A binder at this site on bacterial 4a-hydroxytetrahydrobiopterin dehydratase faced a largely polar surface: a loop rich in small residues, flanked by helices and strands carrying charged side chains. Covering such a surface strips water from polar groups, and a binder has to repay that cost with hydrogen bonds, ion pairs and close packing. Here, variants of an antibody Fv were each compared with the best design up to that point, called the parent sequence. All structures and binding outcomes came from prediction, and none was measured. Residues are numbered sequentially along each chain.

The target sequence was: MDKLTEEQINESMSSLPGWKHESGSIKKVFKTSSYPASMGFVTAIGGYCQKRNHHPDYILMKFKEVEVSFSTHSAGGITENDIEIARDLEKIPI

The starting Fv was: VH: QVQLVQSGAEVKKPGASVKVSCKASGYTFTNYALHWVRQAPGQGLEWMGYIHPKYRRTKYNEKFKGKATMTSDTSASTAYMELSSLRSDDTAVYYCARIALGPNSEDYWGQGTTVTVSS VL: DIVMTQSPSTLSASVGDRVTITCKASQSILDFLAWYQQKPGKAPKLLISDATNLQSGVPSRFSGSGSGTEFTLTISSLQPDDFATYFCQQYYYYPLTFGQGTKLEIK

Computed backbone of the complex, before any changes:
């Protein structure tokens, strides 16, 4: 999977609300309504990532927040796999 | 140079439909989402939704679901928005826009298309 | 939906004045806030993204501040070209939502 250029990343981000490109990764902080909602959201993220066989750099769960970070280490940056999983996560109800 | 050129003003009667076009040039049409934003006379801006031509992905503001239909023609580098069952409160200026917000933010807007619905 | 509320709705000011426009979100949007300028009969123009990032070609007298739920657009010394309507817009979650606008008029 090929590393995206800065322009390609910007193109993809035109339809991804609340995502940032920082330090070779794309990241979003999701606000949740409660601790159980955060737990459920983390579980749902895990399901999507496993289905795509593409896993985040990290998932950081706080009381009412979940932060995710995606990159493709084998490509040395961001690939279409990172963009596609970000789009999947936007489908998860919170 | 990125340009978005919209179709001309329309005057319609209640119950009719209208299809607004947005022709893109100066960039690869399929690479970016195009957003639709409306502005009723003397009022603010309302986001209606977007279409991403590459994926044929649409996202609608729920308020306009059933009212607006967004499509694209890749061979013509043109996005369309059709408004059905027009009412007087659909009178507005309708903009298409290519908006990317982030570290390399940029915005490109069409000139707007005025749709007037009157009996 | 995230409701964006601007104040004031109309602001009268003179050239050289320092003006401040406030935007409040109904819930935290972190720093995912943009400011637009719109002149009569024209499309909006992006001034600021990510709450504070001034767009290329926008005069340095424009600045943005804030995070979370409260945001401010400041024009440090008002110029004749700045008389327009200003909108804030959140892009943290869909649907994207705008504030109702602040009309800046010459006194």
């Amino acid at each position: 999977m090929d590393k995206l250029t800065e322009e390609q990343i910007n193109e993809s981000m035109s339809s991804l609300p609340g995502w940032k490109h920082e330090s070779g990764s794309i990241k979003k902080v999701f606000k949740t309504s409660s601790y159980p909602a955060s737990m459920g959201f983390v579980t749902a993220i895990g399901g999507y990532c496993q289905k795509r066989n593409h896993h985040p750099d990290y998932i950081l769960m706080k009381f009412k927040e979940v932060e995710v970070s995606f990159s493709t280490h084998s490509a040395g940056g961001i690939t279409e796999n990172d963009i596609e999983i970000a789009r999947d996560l936007e489908k998860i109800p919170i | 140079q990125v340009q978005l050129v919209q179709s001309g003003a329309e005057v319609k009667k209640p119950g009719a439909s209208v299809k607004v076009s947005c022709k893109a040039s100066g960039y690869t049409f399929t690479n970016y989402a195009l957003h639709w934003v409306r502005q009723a006379p003397g009022q603010g801006l309302e986001w209606m939704g977007y279409i991403h031509p590459k994926y044929r992905r649409t996202k609608y503001n729920e308020k306009f679901k059933g009212k607006a239909t967004m499509t694209s023609d890749t061979s013509a580098s043109t996005a369309y928005m059709e408004l059905s069952s027009l009412r007087s409160d659909d009178t507005a200026v309708y903009y298409c826009a290519r908006i990317a917000l982030g570290p390399n933010s940029e915005d490109y807007w069409g000139q707007g298309t005025t749709v007037t619905v009157s009996s | 939906d995230i409701v964006m509320t601007q104040s004031p709705s109309t602001l009268s000011a003179s050239v050289g004045d320092r003006v401040t426009i406030t935007c409040k979100a109904s819930q935290s949007i972190l720093d995912f806030l943009a400011w637009y300028q719109q002149k009569p009969g024209k499309a909006p123009k992006l001034l600021i993204s990510d709450a504070t990032n001034l767009q290329s070609g926008v005069p340095s007298r424009f600045s943005g501040s804030g995070s979370g739920t409260e945001f401010t657009l400041t024009i440090s010394s008002l110029q004749p070209d700045d008389f327009a309507t200003y909108f804030c817009q959140q892009y943290y979650y869909y649907p994207l939502t705008f504030g109702q606008g602040t009309k800046l008029e010459i006194k």

The first candidate carried light Y93V in CDR-L3. The starting design could not be placed reliably on the target, so the tyrosine had no assignable contacts. Computed binding went up, and the candidate became the parent sequence. The valine only grazed target P17, which suggests that removing a bulky ring mattered more than any contact gained.

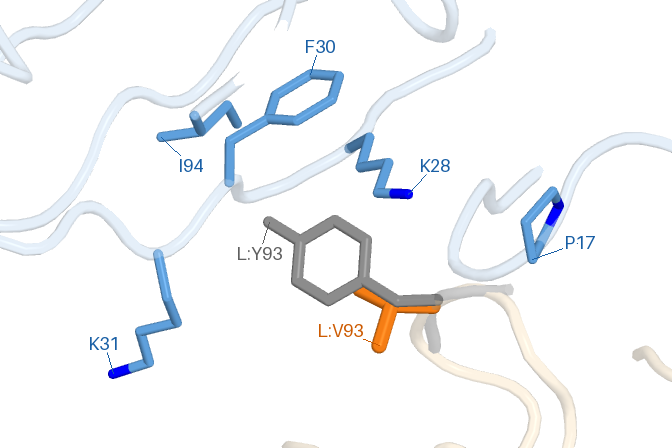
Light Y93V is shown near target P17, K28, F30 and K31, with the old side chain gray, the new one orange and target residues blue. Each close-up shows one of several predicted models, with close polar atoms joined by dashes; the discussion ignores those that don't recur across predictions.

Heavy R57E reversed the charge of a CDR-H2 arginine that lay against target R87, positive beside positive. The calculation strongly favored the mutation, and it was carried forward. The glutamate formed a salt bridge with R87, and turning repulsion into attraction probably explained the gain. Elsewhere, heavy K54 paired with target E80, heavy A33 packed against target S15 and heavy L101 against target S14, while light Y92 lost its packing with target V29.

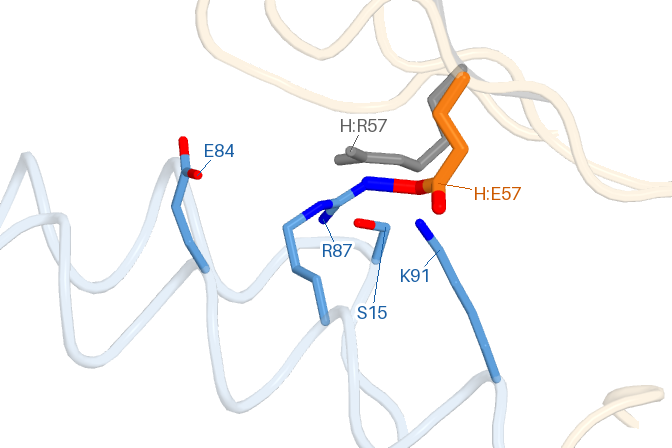
Heavy R57E is shown with target S15, E84, R87 and K91.

In CDR-H3, heavy L101H replaced a leucine that rested on target loop residues S14, S15 and L16. Computed binding was essentially unchanged, and the parent sequence was kept. The histidine made no persistent contact, and heavy Y55 no longer packed against target E80. The contacts did not explain why these losses were tolerated.

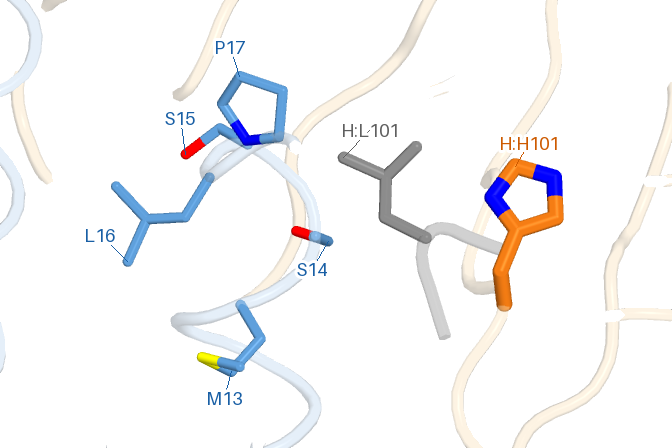
Heavy L101H is shown beside target M13 through P17.

The next candidate combined heavy A33L in CDR-H1 with heavy L101F. The alanine had packed against target S14 and S15 and hydrogen-bonded to S14 through its backbone, while the leucine covered target S14 through L16. Computed binding fell sharply, and the pair was dropped. No reliable bound arrangement emerged. Enlarging both side chains may have crowded the same stretch of loop, although neither mutation was tested alone.

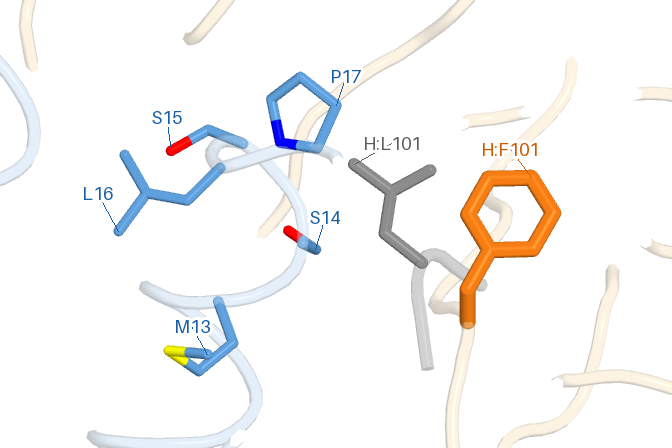
Heavy L101F is shown beside target M13 through P17.

Heavy I99S in CDR-H3 was paired with light Y92P in CDR-L3. The isoleucine had only brushed target S14. The tyrosine had hydrogen-bonded to the backbone of target V29 and K31, packed against K31, and used its own backbone to bond with target K28. This candidate was strongly disfavored by the calculation and could not be positioned with confidence. Proline lacks both the phenol group and a backbone NH, so it may have dismantled those bonds, but the serine could also have unsettled CDR-H3.

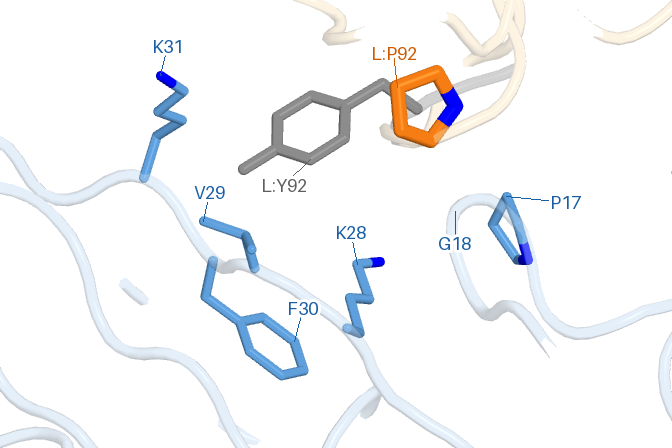
Light Y92P is shown with target P17, G18 and K28 through K31.

Heavy N31F and light D31I put hydrophobic side chains into CDR-H1 and CDR-L1. The asparagine had hydrogen-bonded to and packed against target E11, and the aspartate had formed a salt bridge with target K20. Computed binding went down. Each new residue packed against the same partner without the polar bond, and packing was lost between heavy A33 and target S15 and between heavy Y55 and target E80. Nonpolar contact was probably a poor substitute beside these charged groups.

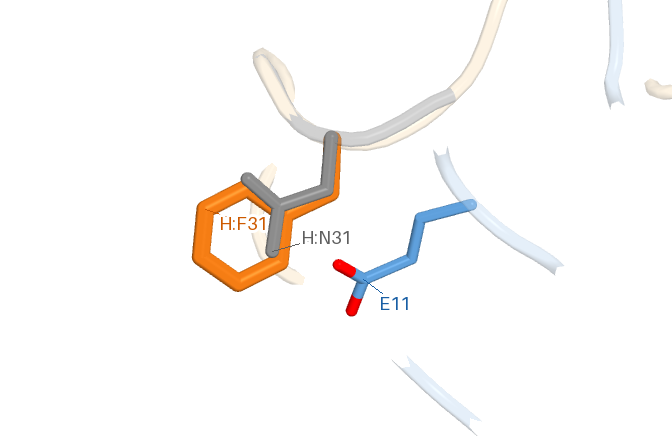
Heavy N31F is shown next to target E11.

Heavy A100N changed a CDR-H3 alanine that had no lasting contact with the target. The calculation disfavored it. The asparagine lightly touched target N10 and S14, and light Y92 regained packing with target V29. However, heavy L101 lost its packing with target S14 and S15, as did light Y94 with S15, suggesting that the larger residue disturbed the fit around the loop.

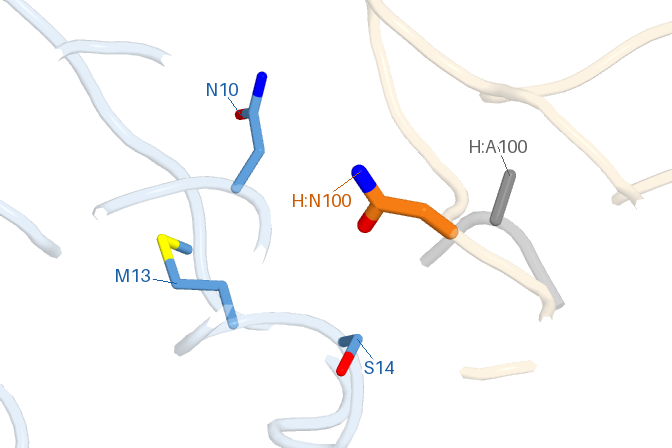
Heavy A100N is shown with target N10, M13 and S14.

Another candidate joined heavy K54Q in CDR-H2 to light Y92F. The lysine had formed a salt bridge with target E80, and the tyrosine had bonded to target K28, V29 and K31. A large drop in computed binding followed. The glutamine scarcely reached E80, while the phenylalanine kept the K28 bond and packed against V29 and K31 without bonding to their backbone. Heavy A100 gained packing with target S14, but heavy Y55 lost its bond to target S12 and its packing with E80, and heavy A33 left target S15. Removing the charge, the hydroxyl or both could have been responsible.

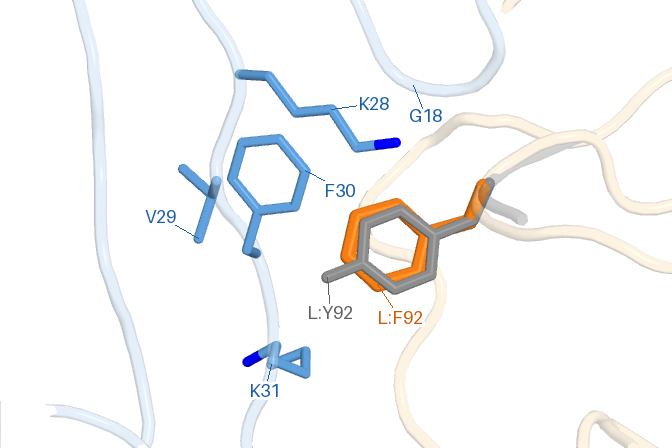
Light Y92F is shown with target G18 and K28 through K31.

Light Y92F was then combined with heavy Y55W, at a CDR-H2 tyrosine that hydrogen-bonded to target S12 and E80 and packed against E80 and R87. Computed binding declined relative to the parent sequence. The tryptophan lay against target I83 and R87, and the phenylalanine retained only its packing with target K31. Aromatic bulk apparently did not make up for the lost hydrogen bonds, although the cost could not be divided between the mutations.

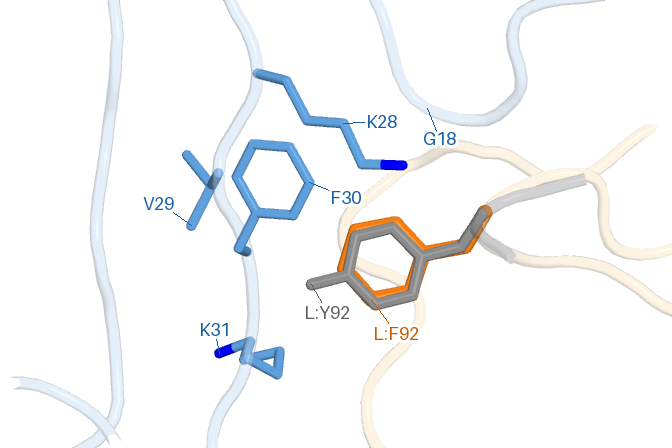
Light Y92F is shown in this candidate with target G18, K28, V29, F30 and K31.

Heavy G102L and heavy D107E altered CDR-H3 positions that made no consistent contact with the target. Computed binding rose, and both mutations entered the parent sequence. The leucine packed against I9, N10 and M13 on a target helix, whereas the glutamate still had no steady partner. Heavy H52 also gained a hydrogen bond to the backbone of target E11, and heavy S105 settled against N10. Burial of nonpolar helix surface by the leucine was the likelier cause, though no candidate isolated it.

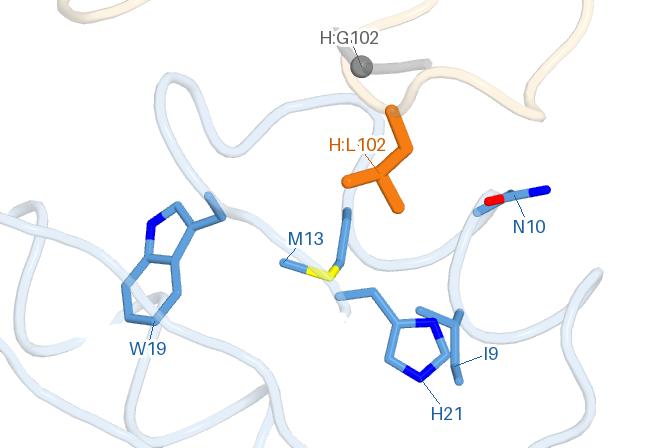
Heavy G102L is shown with target I9, N10, M13, W19 and H21.

Heavy L101Y placed a phenol ring where the leucine met target S14, S15 and L16. The mutation was disfavored by the calculation. The tyrosine touched the same residues and extended to target P17, so lost contacts did not account for the result. The ring may simply have fitted the loop less comfortably.

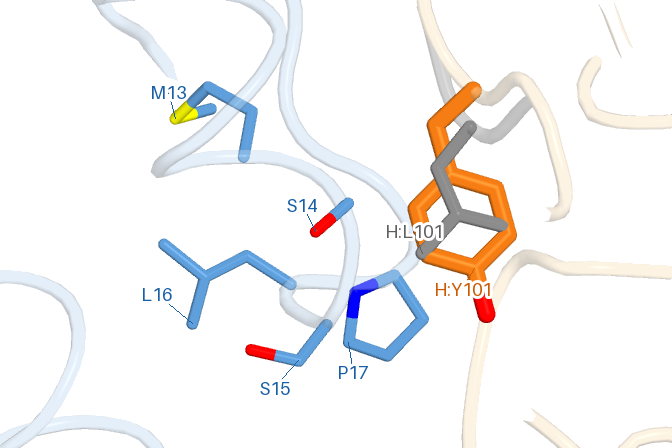
Heavy L101Y is shown against target M13 through P17.

Heavy L101D exchanged the same leucine, with its packing along target S14 through L16, for a short acidic residue. Computed binding went down steeply. The aspartate hydrogen-bonded to the backbone of target S15 but gave up the packing. Heavy A33 also lost its packing with target S14 and S15, and heavy H35 its bond to the S14 backbone. Partly burying a charge was probably costly and may have disturbed the neighboring CDR-H1 contacts.

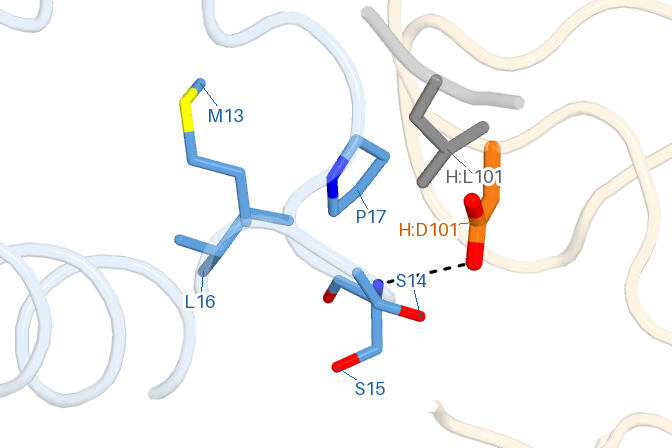
Heavy L101D is shown against target M13 through P17.

Heavy Y55D was tested with light Y94M in CDR-L3. In this parent sequence, heavy Y55 bonded to target S12 and E80 and packed against S12 and R87, while light Y94 bonded to the backbone of target S15 and lay on S15 and P17. The calculation heavily disfavored the pair. The aspartate formed a salt bridge with R87, but heavy E57 lost its own, and the methionine kept only the P17 contact. Heavy Y32 gained packing with target S14, and heavy H52 lost its bond to target E11. The new ion pair seemed merely to replace an existing one, leaving the lost tyrosine bonds uncompensated.

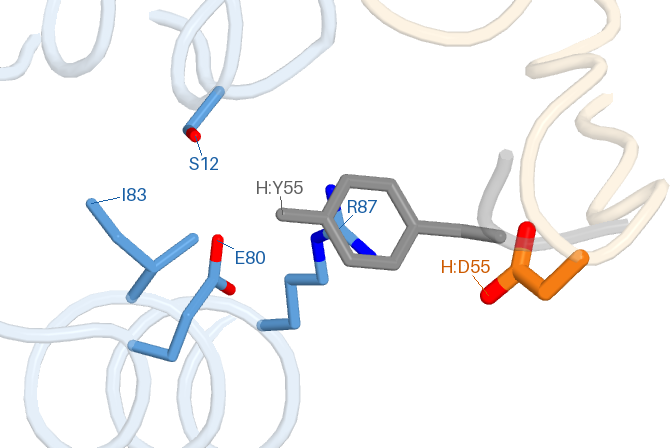
Heavy Y55D is shown with target S12, E80, I83 and R87.

Heavy Y32A removed the ring from a CDR-H1 residue that packed against target E11. Computed binding stayed about level, and the mutation was not adopted. The alanine still contacted E11, although heavy H52 lost its bond to that residue's backbone and heavy Y55 its packing with target S12. The ring therefore appeared to contribute little overall.

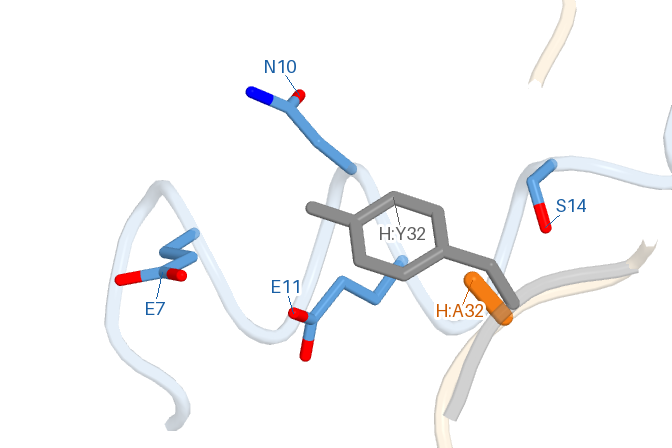
Heavy Y32A is shown with target E7, N10, E11 and S14.

In CDR-L1, light F32W enlarged a ring that sat against target G18, W19 and K20. The result was lower computed binding. The tryptophan kept those partners, but light D31 lost its salt bridge with K20, and heavy S105 lost its packing with target N10. The larger ring may have shifted the lysine or the aspartate out of pairing distance.

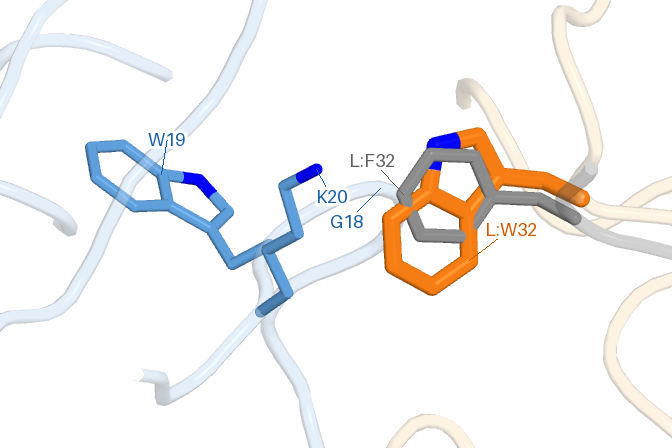
Light F32W is shown with target G18, W19 and K20.

Heavy L101N substituted a neutral amide for the leucine lying across target S14, S15 and L16. It was strongly disfavored by the calculation. The asparagine bonded to the backbone of target M13 and S14 and packed only against S14. Further along CDR-H3, heavy L102, N104 and S105 lost contacts with target I9, E6 and N10, respectively. As with aspartate, a short polar side chain may have formed backbone bonds at the expense of its neighbors' fit. The tolerated histidine, tested in an earlier parent sequence, had formed no such bonds.

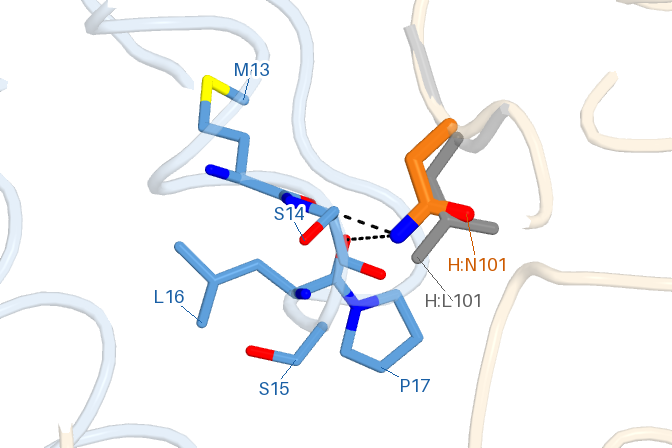
Heavy L101N is shown beside target M13 through P17.

Heavy Y55D and heavy E57Q together changed the CDR-H2 tyrosine that engaged target S12, E80 and R87 and the glutamate that paired with R87. Computed binding dropped far below that of the parent sequence. Neither new residue held a stable contact. Heavy H52 again lost its bond to target E11, while heavy Y32 gained packing with target S14. The combined change probably released much of the hold that CDR-H2 had on the target helices.

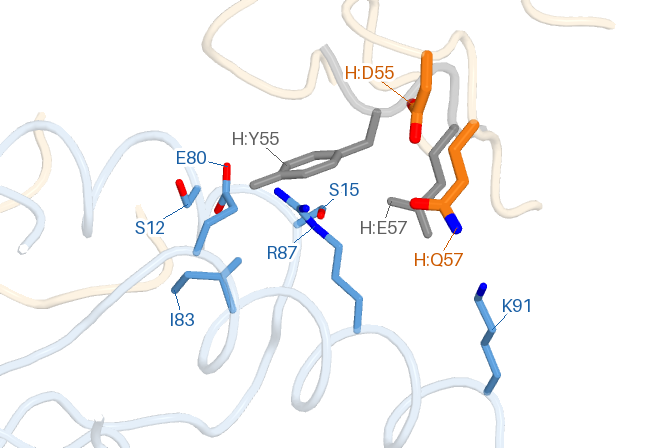
Heavy Y55D and E57Q are shown with target S12, S15, E80, I83, R87 and K91.

The best design overall carried light Y93V and heavy R57E, G102L and D107E. Its computed binding was far above that of the starting Fv, and its interface was predicted with confidence.

Its sequence was: VH: QVQLVQSGAEVKKPGASVKVSCKASGYTFTNYALHWVRQAPGQGLEWMGYIHPKYRETKYNEKFKGKATMTSDTSASTAYMELSSLRSDDTAVYYCARIALLPNSEEYWGQGTTVTVSS VL: DIVMTQSPSTLSASVGDRVTITCKASQSILDFLAWYQQKPGKAPKLLISDATNLQSGVPSRFSGSGSGTEFTLTISSLQPDDFATYFCQQYYVYPLTFGQGTKLEIK

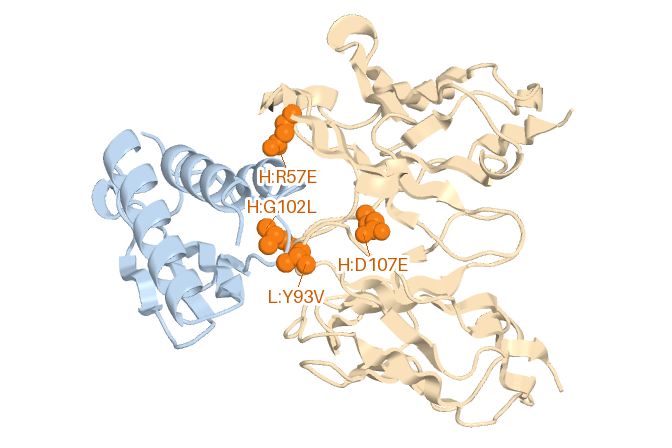
The whole final complex is shown with the target pale blue, the binder pale orange and the side chains that differ from the start as orange spheres.

Taken together, the predictions favored a binder that matched the charges around the site and fitted closely over its central loop. The clearest preference was for an acid at heavy 57, opposite target R87. The modelled interface also paired heavy K54 with target E80, and light D31 and D50 with target K20. Tyrosines at heavy 55, light 92 and light 94 supplied both packing and hydrogen bonds, and every candidate that replaced one was disfavored, although each carried a second mutation. Along the loop and the adjoining helix, the favored design used alanine at heavy 33 and 100, leucine at heavy 101 and 102, phenylalanine at light 32 and valine at light 93. Histidine at heavy 101 and alanine at heavy 32 were tolerated without benefit.

The predictions argued against a positive charge facing target R87, against aspartate or asparagine at heavy 101, and against trading the polar partners of target E11 and K20 together for hydrophobic ones. They also disfavored added bulk along the loop, such as asparagine at heavy 100, tyrosine at heavy 101 or tryptophan at light 32.